# Changing a minibinder against an Actinoplanes cellulose binding domain-containing protein

Target sequence: MSLVPSPSPSPSLSLSPTETRSFESTAATPSRTTRPPARNVTGQYRVLESYGDSFIGEVLLTNTTGAPQSWRVTVVVPASVTGLRTSWLESLPQPRHSVSGRTHTWTSTVDLAARSTGQLRFHFEHDGGAVSPSSCTVDGASCR

Starting minibinder: GEEELIKYIKRFEEDISFLMELVKMVKKLLKEKRMSEKRILEILKKNSKDAYYIFKVILKELQ

Structure prediction before any mutation:
Amino acid sequence: MSLVPSPSPSPSLSLSPTETRSFESTAATPSRTTRPPARNVTGQYRVLESYGDSFIGEVLLTNTTGAPQSWRVTVVVPASVTGLRTSWLESLPQPRHSVSGRTHTWTSTVDLAARSTGQLRFHFEHDGGAVSPSSCTVDGASCR
Amino acid sequence: GEEELIKYIKRFEEDISFLMELVKMVKKLLKEKRMSEKRILEILKKNSKDAYYIFKVILKELQ
């Protein structure tokens, strides 16, 4: 079990290399292992209007770089938010949206252009309580 | 005109992903000056509370 670039373990290290072969996960996951701090697209959260039983909020996305950038927004809503009525990206190709519990995620389908912004907006139902998110991130970095 | 706007609002009520088509219709009506912002909001309010609230935000920025 002395396969140096490799494998199979075994036990000693001797057996290990074959395990590191074709499915070099490091190559398959460069987007994870090399994910930089997400400062290429930043977000700012604010509430635009409140209507008693609902409100419209916004994450203002900013791409400060000279290249198009993908992005992923995650908003964890407070318990007072009872559902999402709709969301949209103003005048840009629409992102994909998903939700699990109180965690809402929007993922770009078309990169945000260099040196530009995007207004991601959402119409949430709420029961009259808090409208501030418990968490807001863009690519893992906190919204401002 | 108004009949088509109402049709789009009702489609949005059936399928919230239709919002972008409704937005395009409203922008077109305003750009072509076929309907005032006030009248559009009246029709929205009568036909969809949700659309009305959304367009109060959107229309401020279309000016």

All complexes here are modeled, and all binding outcomes are predicted from them rather than measured.

## Glutamate in place of Lys49, tyrosine in place of Glu61

What do these changes to the binder's fourth helix do?

The predicted effect is negative, with no reliable pose. Both original residues form salt bridges, Lys49 with target Asp53 and Glu61 with target Arg121. The mutant gives up both, so neither change can be singled out.

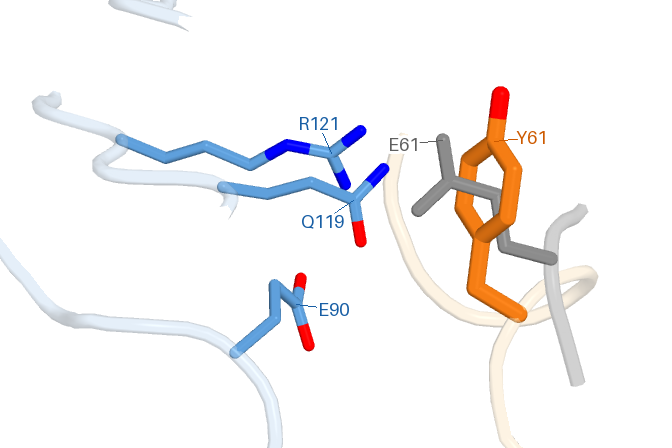
Tyr61 (orange) and the old glutamate (gray), overlaid on the earlier pose near target Glu90, Gln119 and Arg121 (blue). Each close-up shows one of several predicted models, with close polar atoms joined by dashes; a bond that most other predictions lack is treated as absent in the text.

## Glutamate in place of Asp50

Does a longer acid matter here?

The predicted effect is about neutral, and Asp50 stays. Aspartate forms a salt bridge with target Arg85 and rests against target His123. Glutamate instead packs against the arginine and hydrogen-bonds to the histidine, apparently an even trade.

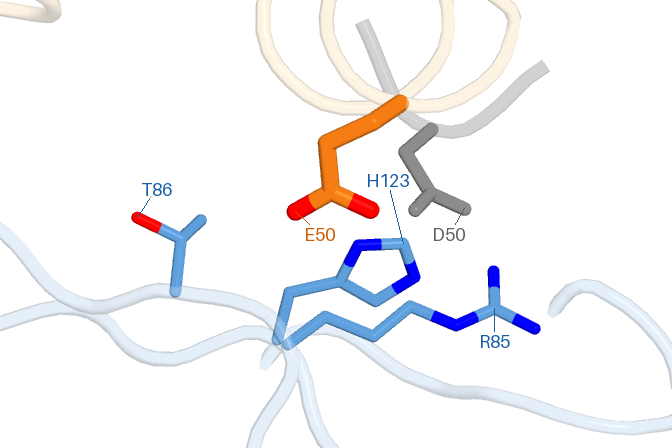
Glutamate in place of Asp50, with target Arg85, Thr86 and His123.

## Phenylalanine in place of Val57

How does a ring fare midway along this face of the helix?

Its predicted effect is negative. Valine sits against target Glu49 and Ile56, while the mutant finds no dependable placement. The ring may be too bulky.

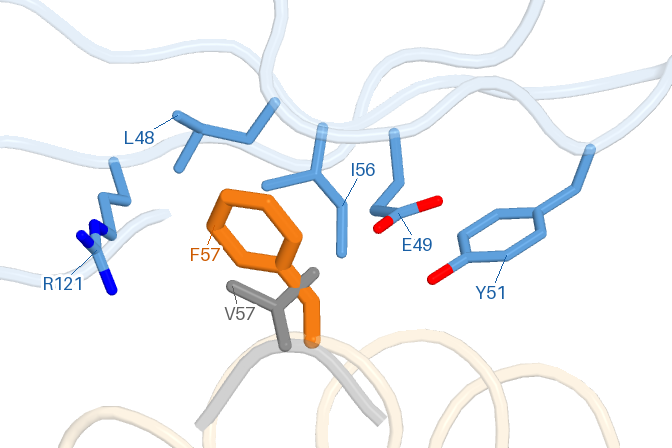
Phe57 overlaid on the earlier pose, near target Glu49, Tyr51 and Ile56.

## Tyrosine in place of Ile16, histidine in place of Ile54

What if the second and fourth helices each lose an isoleucine?

The predicted effect is negative, and the pose is uncertain. Ile16 only grazes target Arg85 and Thr86, but Ile54 lies against target Thr86 and Trp88. Polar histidine may suit that surface poorly, though Tyr16 could also be responsible.

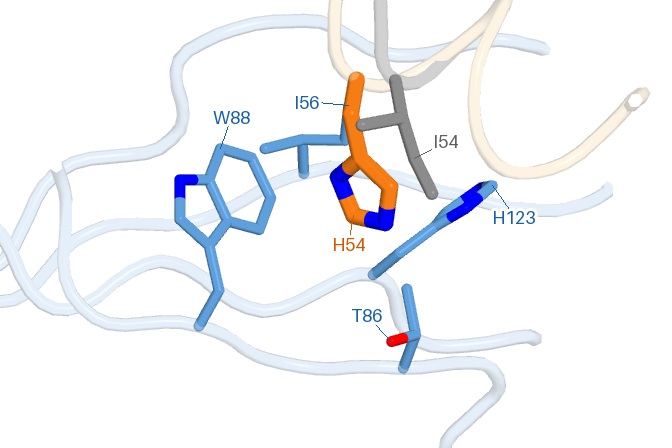
Histidine in place of Ile54, with target Ile56, Thr86, Trp88 and His123.

## Asparagine in place of Leu19, valine in place of Ile54, tyrosine in place of Val57

How does this triple mutant compare?

The prediction is negative, without a trustworthy pose. Binder Leu19 and Ile54 both cover target Trp88. Making one polar and shortening the other probably weakens that cover, while Tyr57 may crowd target Ile56.

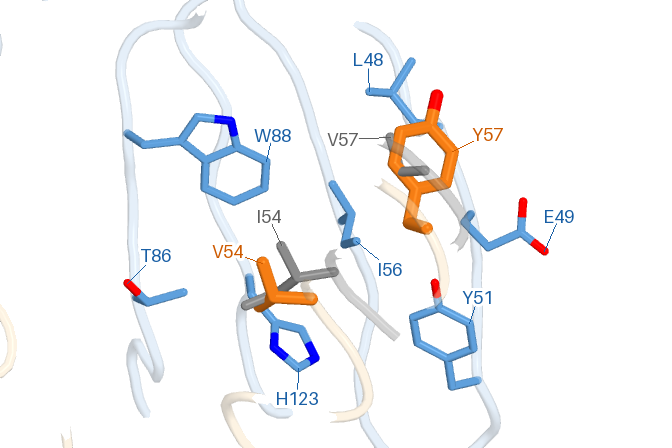
Tyr57 and Val54 replacing valine and isoleucine, near target Ile56 and Trp88.

## Lysine in place of Leu19, glutamine in place of Val57

Can polar side chains serve at these positions?

Together they have a negative predicted effect, and no convincing pose emerges. The original residues meet target Trp88 and Ile56 respectively, nonpolar surfaces that offer little compensation for taking polar groups out of water. Either change could be the cause.

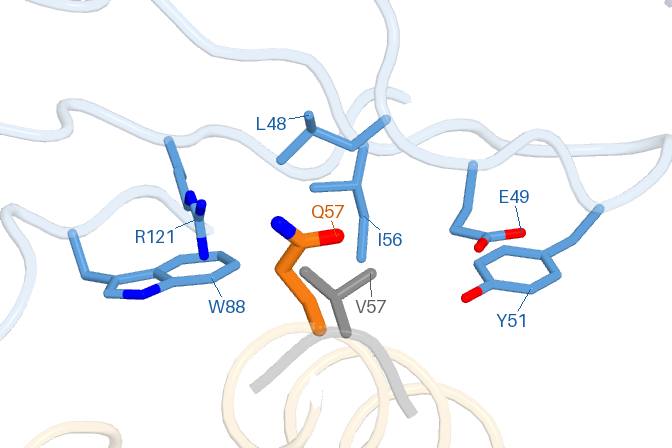
Gln57 overlaid on the earlier pose, near target Glu49, Ile56 and Trp88.

## Serine in place of Met20, methionine in place of Ile54

What happens when the second helix loses a methionine and the fourth gains one?

The predicted effect is positive, and this mutant becomes the working design. Met20 packs against target Trp88 and Gln94, whereas serine makes no lasting contact. Met54 keeps isoleucine's partners, target Thr86 and Trp88. The binder shifts, bringing its Val57 to target Arg121 and its Ile58 from target Trp88 to Glu90. This comparison cannot separate the two changes.

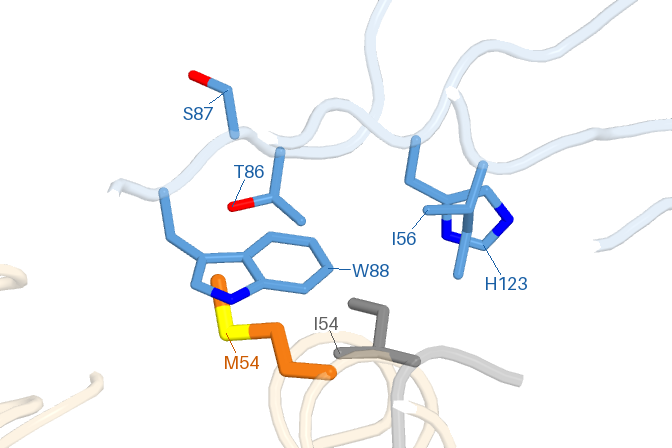
Methionine in place of Ile54, with target Thr86, Trp88 and His123.

## Glutamine in place of Tyr53

Can an amide stand in for this fourth-helix ring?

The predicted effect is strongly negative. Tyrosine packs against target Tyr51 and His123, and without it the pose is unreliable. This working design seems to depend on that broad aromatic contact.

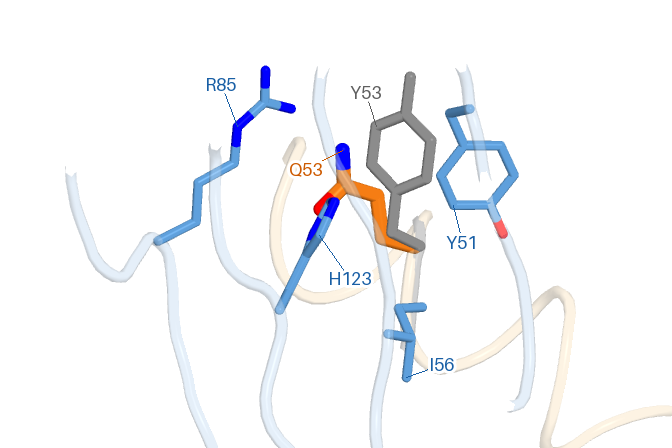
Gln53 overlaid on the earlier pose, near target Tyr51, Arg85 and His123.

## Isoleucine in place of Met54

What does restoring the original residue do?

It has a positive predicted effect and is carried forward. Both side chains touch target Thr86 and Trp88, though stiffer, branched isoleucine may fit better. The working design now differs from the start only by Ser20, which points to that change as the source of the earlier gain.

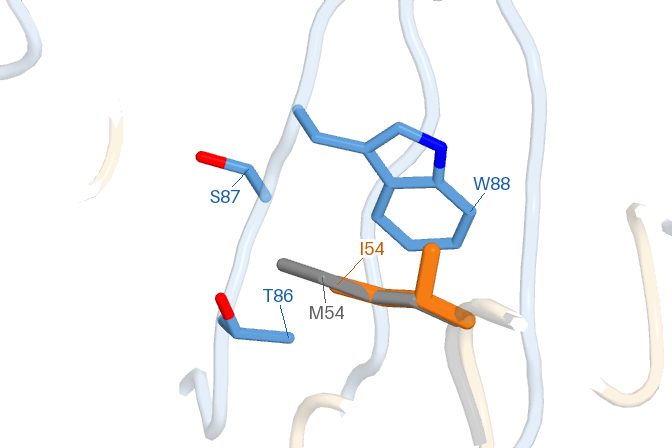
Isoleucine in place of Met54, with target Thr86, Ser87 and Trp88.

## Proline in place of Ser20, threonine in place of Val23, alanine in place of Val57

How do these three act together?

Their predicted effect is sharply negative, leaving no credible pose. Binder Ser20 and Val23 have no steady target partners, but changing them could disturb the second helix. Alanine also offers target Ile56 less surface than valine does. The cause remains unresolved.

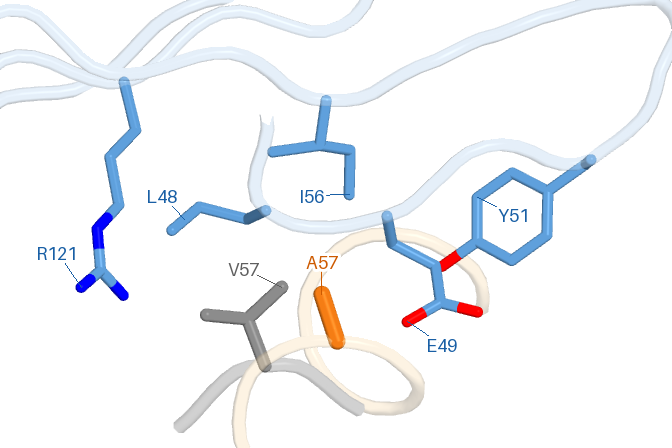
Alanine in place of Val57, with target Leu48, Glu49 and Ile56.

## Glutamine in place of Tyr53, with Ile54 present

How does the amide fare beside isoleucine?

The predicted effect is again strongly negative. Gln53 keeps tyrosine's packing partners, target Tyr51 and His123, and adds hydrogen bonds to target Ser54, His123 and the Tyr51 backbone. Elsewhere, some contacts form and others break, including binder Ile58 with target Glu90. Extra hydrogen bonds evidently do not guarantee a better prediction.

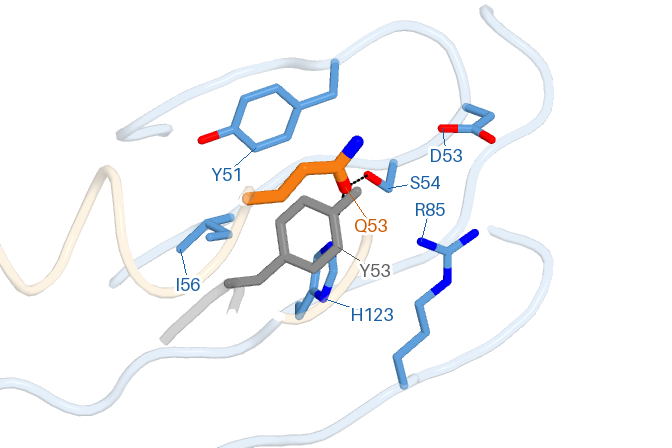
Glutamine in place of Tyr53, with target Tyr51, Ser54 and His123.

## Proline in place of Ser20

What does proline do alone?

A large negative effect is predicted. Neither residue holds a target contact, while binder Asp50 gains packing with target Arg85 and binder Ile58 leaves target Glu90. These contacts explain little, though proline may alter the second helix's shape.

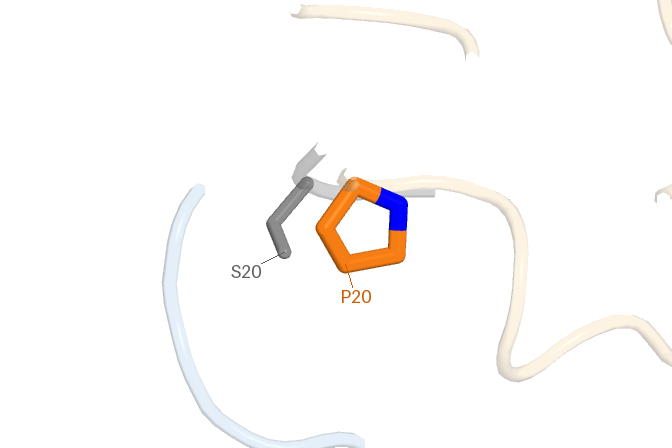
Proline in place of Ser20, with no target residue close enough to draw.

## Aspartate in place of Glu61

Does shortening this acid matter?

The predicted effect is heavily negative, with no secure pose. Glutamate pairs with target Arg121 despite nearby target acids Glu58 and Glu90. Aspartate may keep the repulsion while lacking the reach for the bridge.

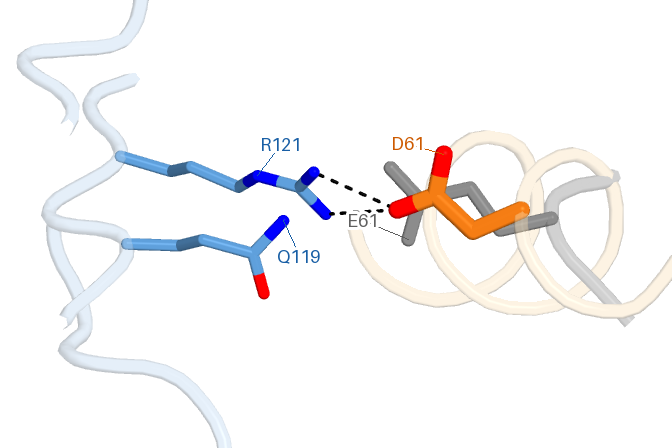
Aspartate in place of Glu61, with target Gln119 and Arg121.

## Proline in place of Ser20, glutamine in place of Tyr53, alanine in place of Val57

What comes of combining these changes?

The predicted effect is positive, and all three enter the working design. The binder shifts, and Pro20 reaches target Gln94. Gln53 still packs against target Tyr51 and His123, and hydrogen-bonds to Ser54, Arg85, His123 and the Tyr51 backbone. Ala57 touches target Glu49 as well as Ile56.

Proline and glutamine each fare badly alone, so the gain belongs to the combination. Perhaps the smaller residues at 53 and 57 let the helix settle closer.

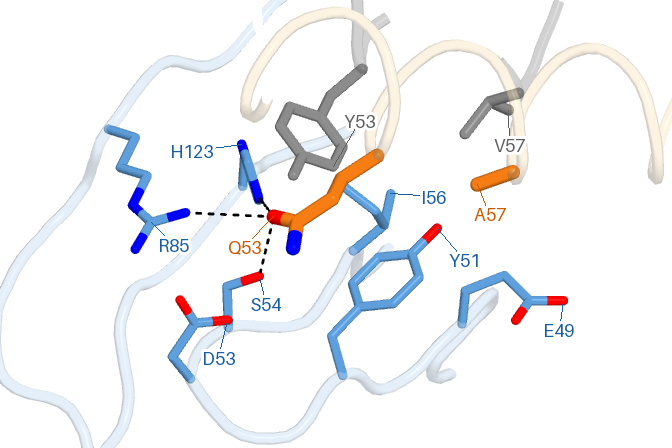
Gln53 and Ala57 replacing tyrosine and valine, with target Glu49, Tyr51, Ser54, Ile56, Arg85 and His123.

## Tyrosine in place of Glu61

How does a ring do near the binder's end in this pose?

Here the predicted effect is positive, so Tyr61 is kept. Glutamate now bridges to target Arg46 and touches Leu48. Tyrosine packs against both, plausibly because a flat ring suits arginine and leucine alike. Binder Ile58 also gains target Arg121, although binder Lys27 and Lys60 lose salt bridges. The earlier Tyr61 mutant also carried Glu49 and came from a different pose.

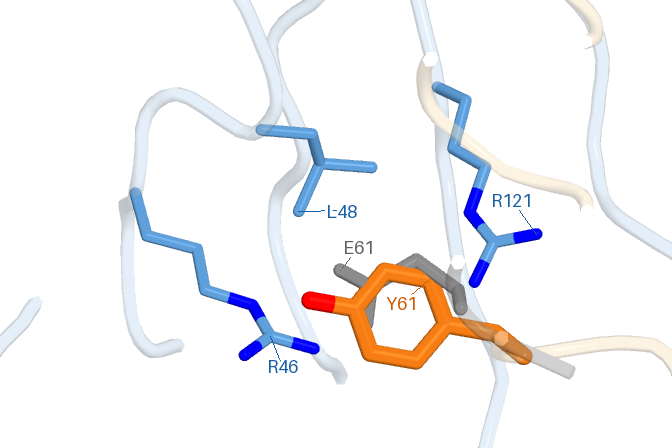
Tyrosine in place of Glu61, with target Arg46, Leu48 and Arg121.

## Tyrosine in place of Ile58

What about a ring one helical turn earlier?

The predicted effect is strongly negative, and the placement becomes doubtful. Isoleucine fits against target Trp88 and Arg121, where tyrosine is probably too large.

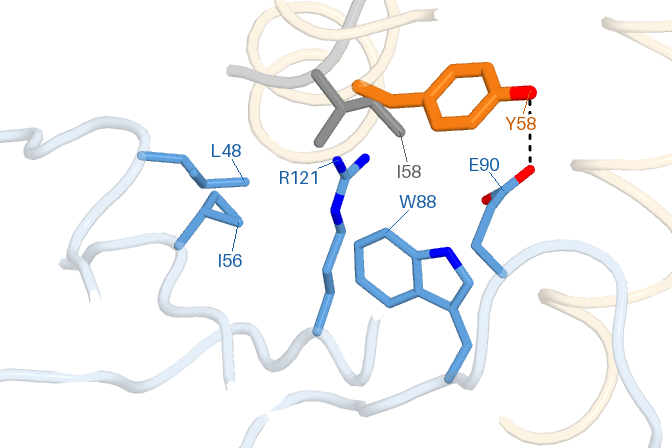
Tyrosine in place of Ile58, with target Trp88, Glu90 and Arg121.

## Arginine in place of Pro20, proline in place of Ile58

How does the binder respond to relocating its proline?

The prediction is steeply negative, with no dependable pose. Bulky arginine replaces proline's compact contact with target Gln94. Pro58 may bend the fourth helix and weaken packing against target Trp88 and Arg121. Either could account for the loss.

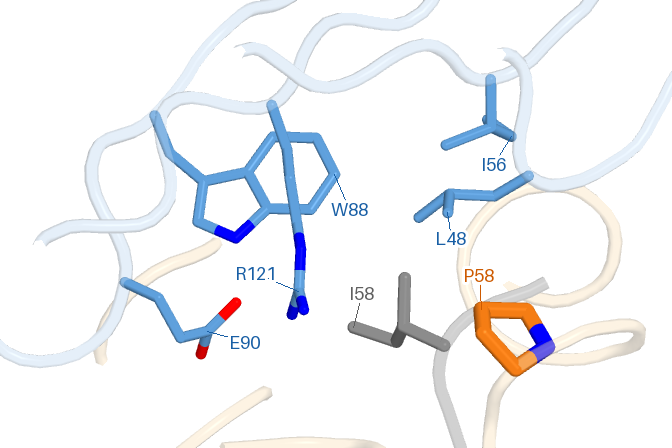
Pro58 overlaid on the earlier pose, near target Trp88 and Arg121.

## Histidine in place of Tyr52

What does exchanging these fourth-helix rings do?

It has a large negative predicted effect, although neither steadily touches the target. Binder Gln53 loses a hydrogen bond to target Asp53, and binder Ile58 leaves target Arg121, while binder Lys27 regains a bridge to target Glu90. Tyr52 may support the interface indirectly.

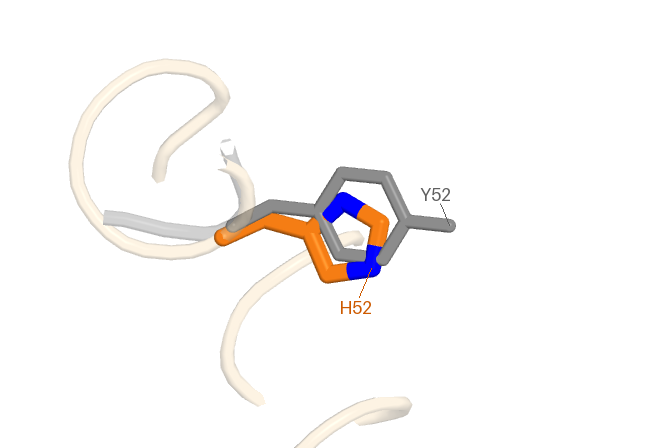
Histidine in place of Tyr52, with no target residue close enough to draw.

## What the predictions favor

The best design carries Pro20, Gln53, Ala57 and Tyr61. It is predicted to bind far better than the start, with a confidently modeled interface.

Final sequence: GEEELIKYIKRFEEDISFLPELVKMVKKLLKEKRMSEKRILEILKKNSKDAYQIFKAILKYLQ

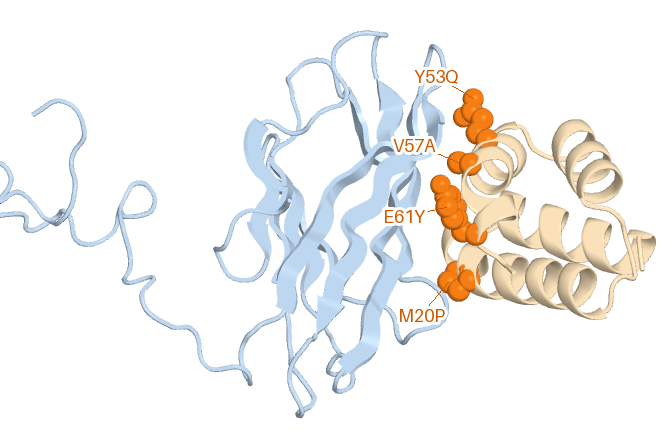
The final complex, with the target pale blue, the binder pale orange and side chains differing from the start as orange spheres.

The predictions favor aliphatic side chains around target Trp88, supplied by binder Leu19, Ile54 and Ile58. Binder Gln53 hydrogen-bonds around target Tyr51 and His123, but is favored only together with Pro20 and small Ala57, which faces target Ile56. In that pose, tyrosine at binder position 61 suits target Arg46 and Leu48. Complementary charges complete the interface, with binder Lys49, Asp50 and Lys56 meeting target Asp53, Arg85 and Glu49 respectively.

The predictions argue against rings at binder positions 57 and 58, aspartate at 61, histidine at 52, and introducing Pro20 or Gln53 alone. Polar residues at 19 and 54 also look unfavorable, though they are tested only alongside other changes.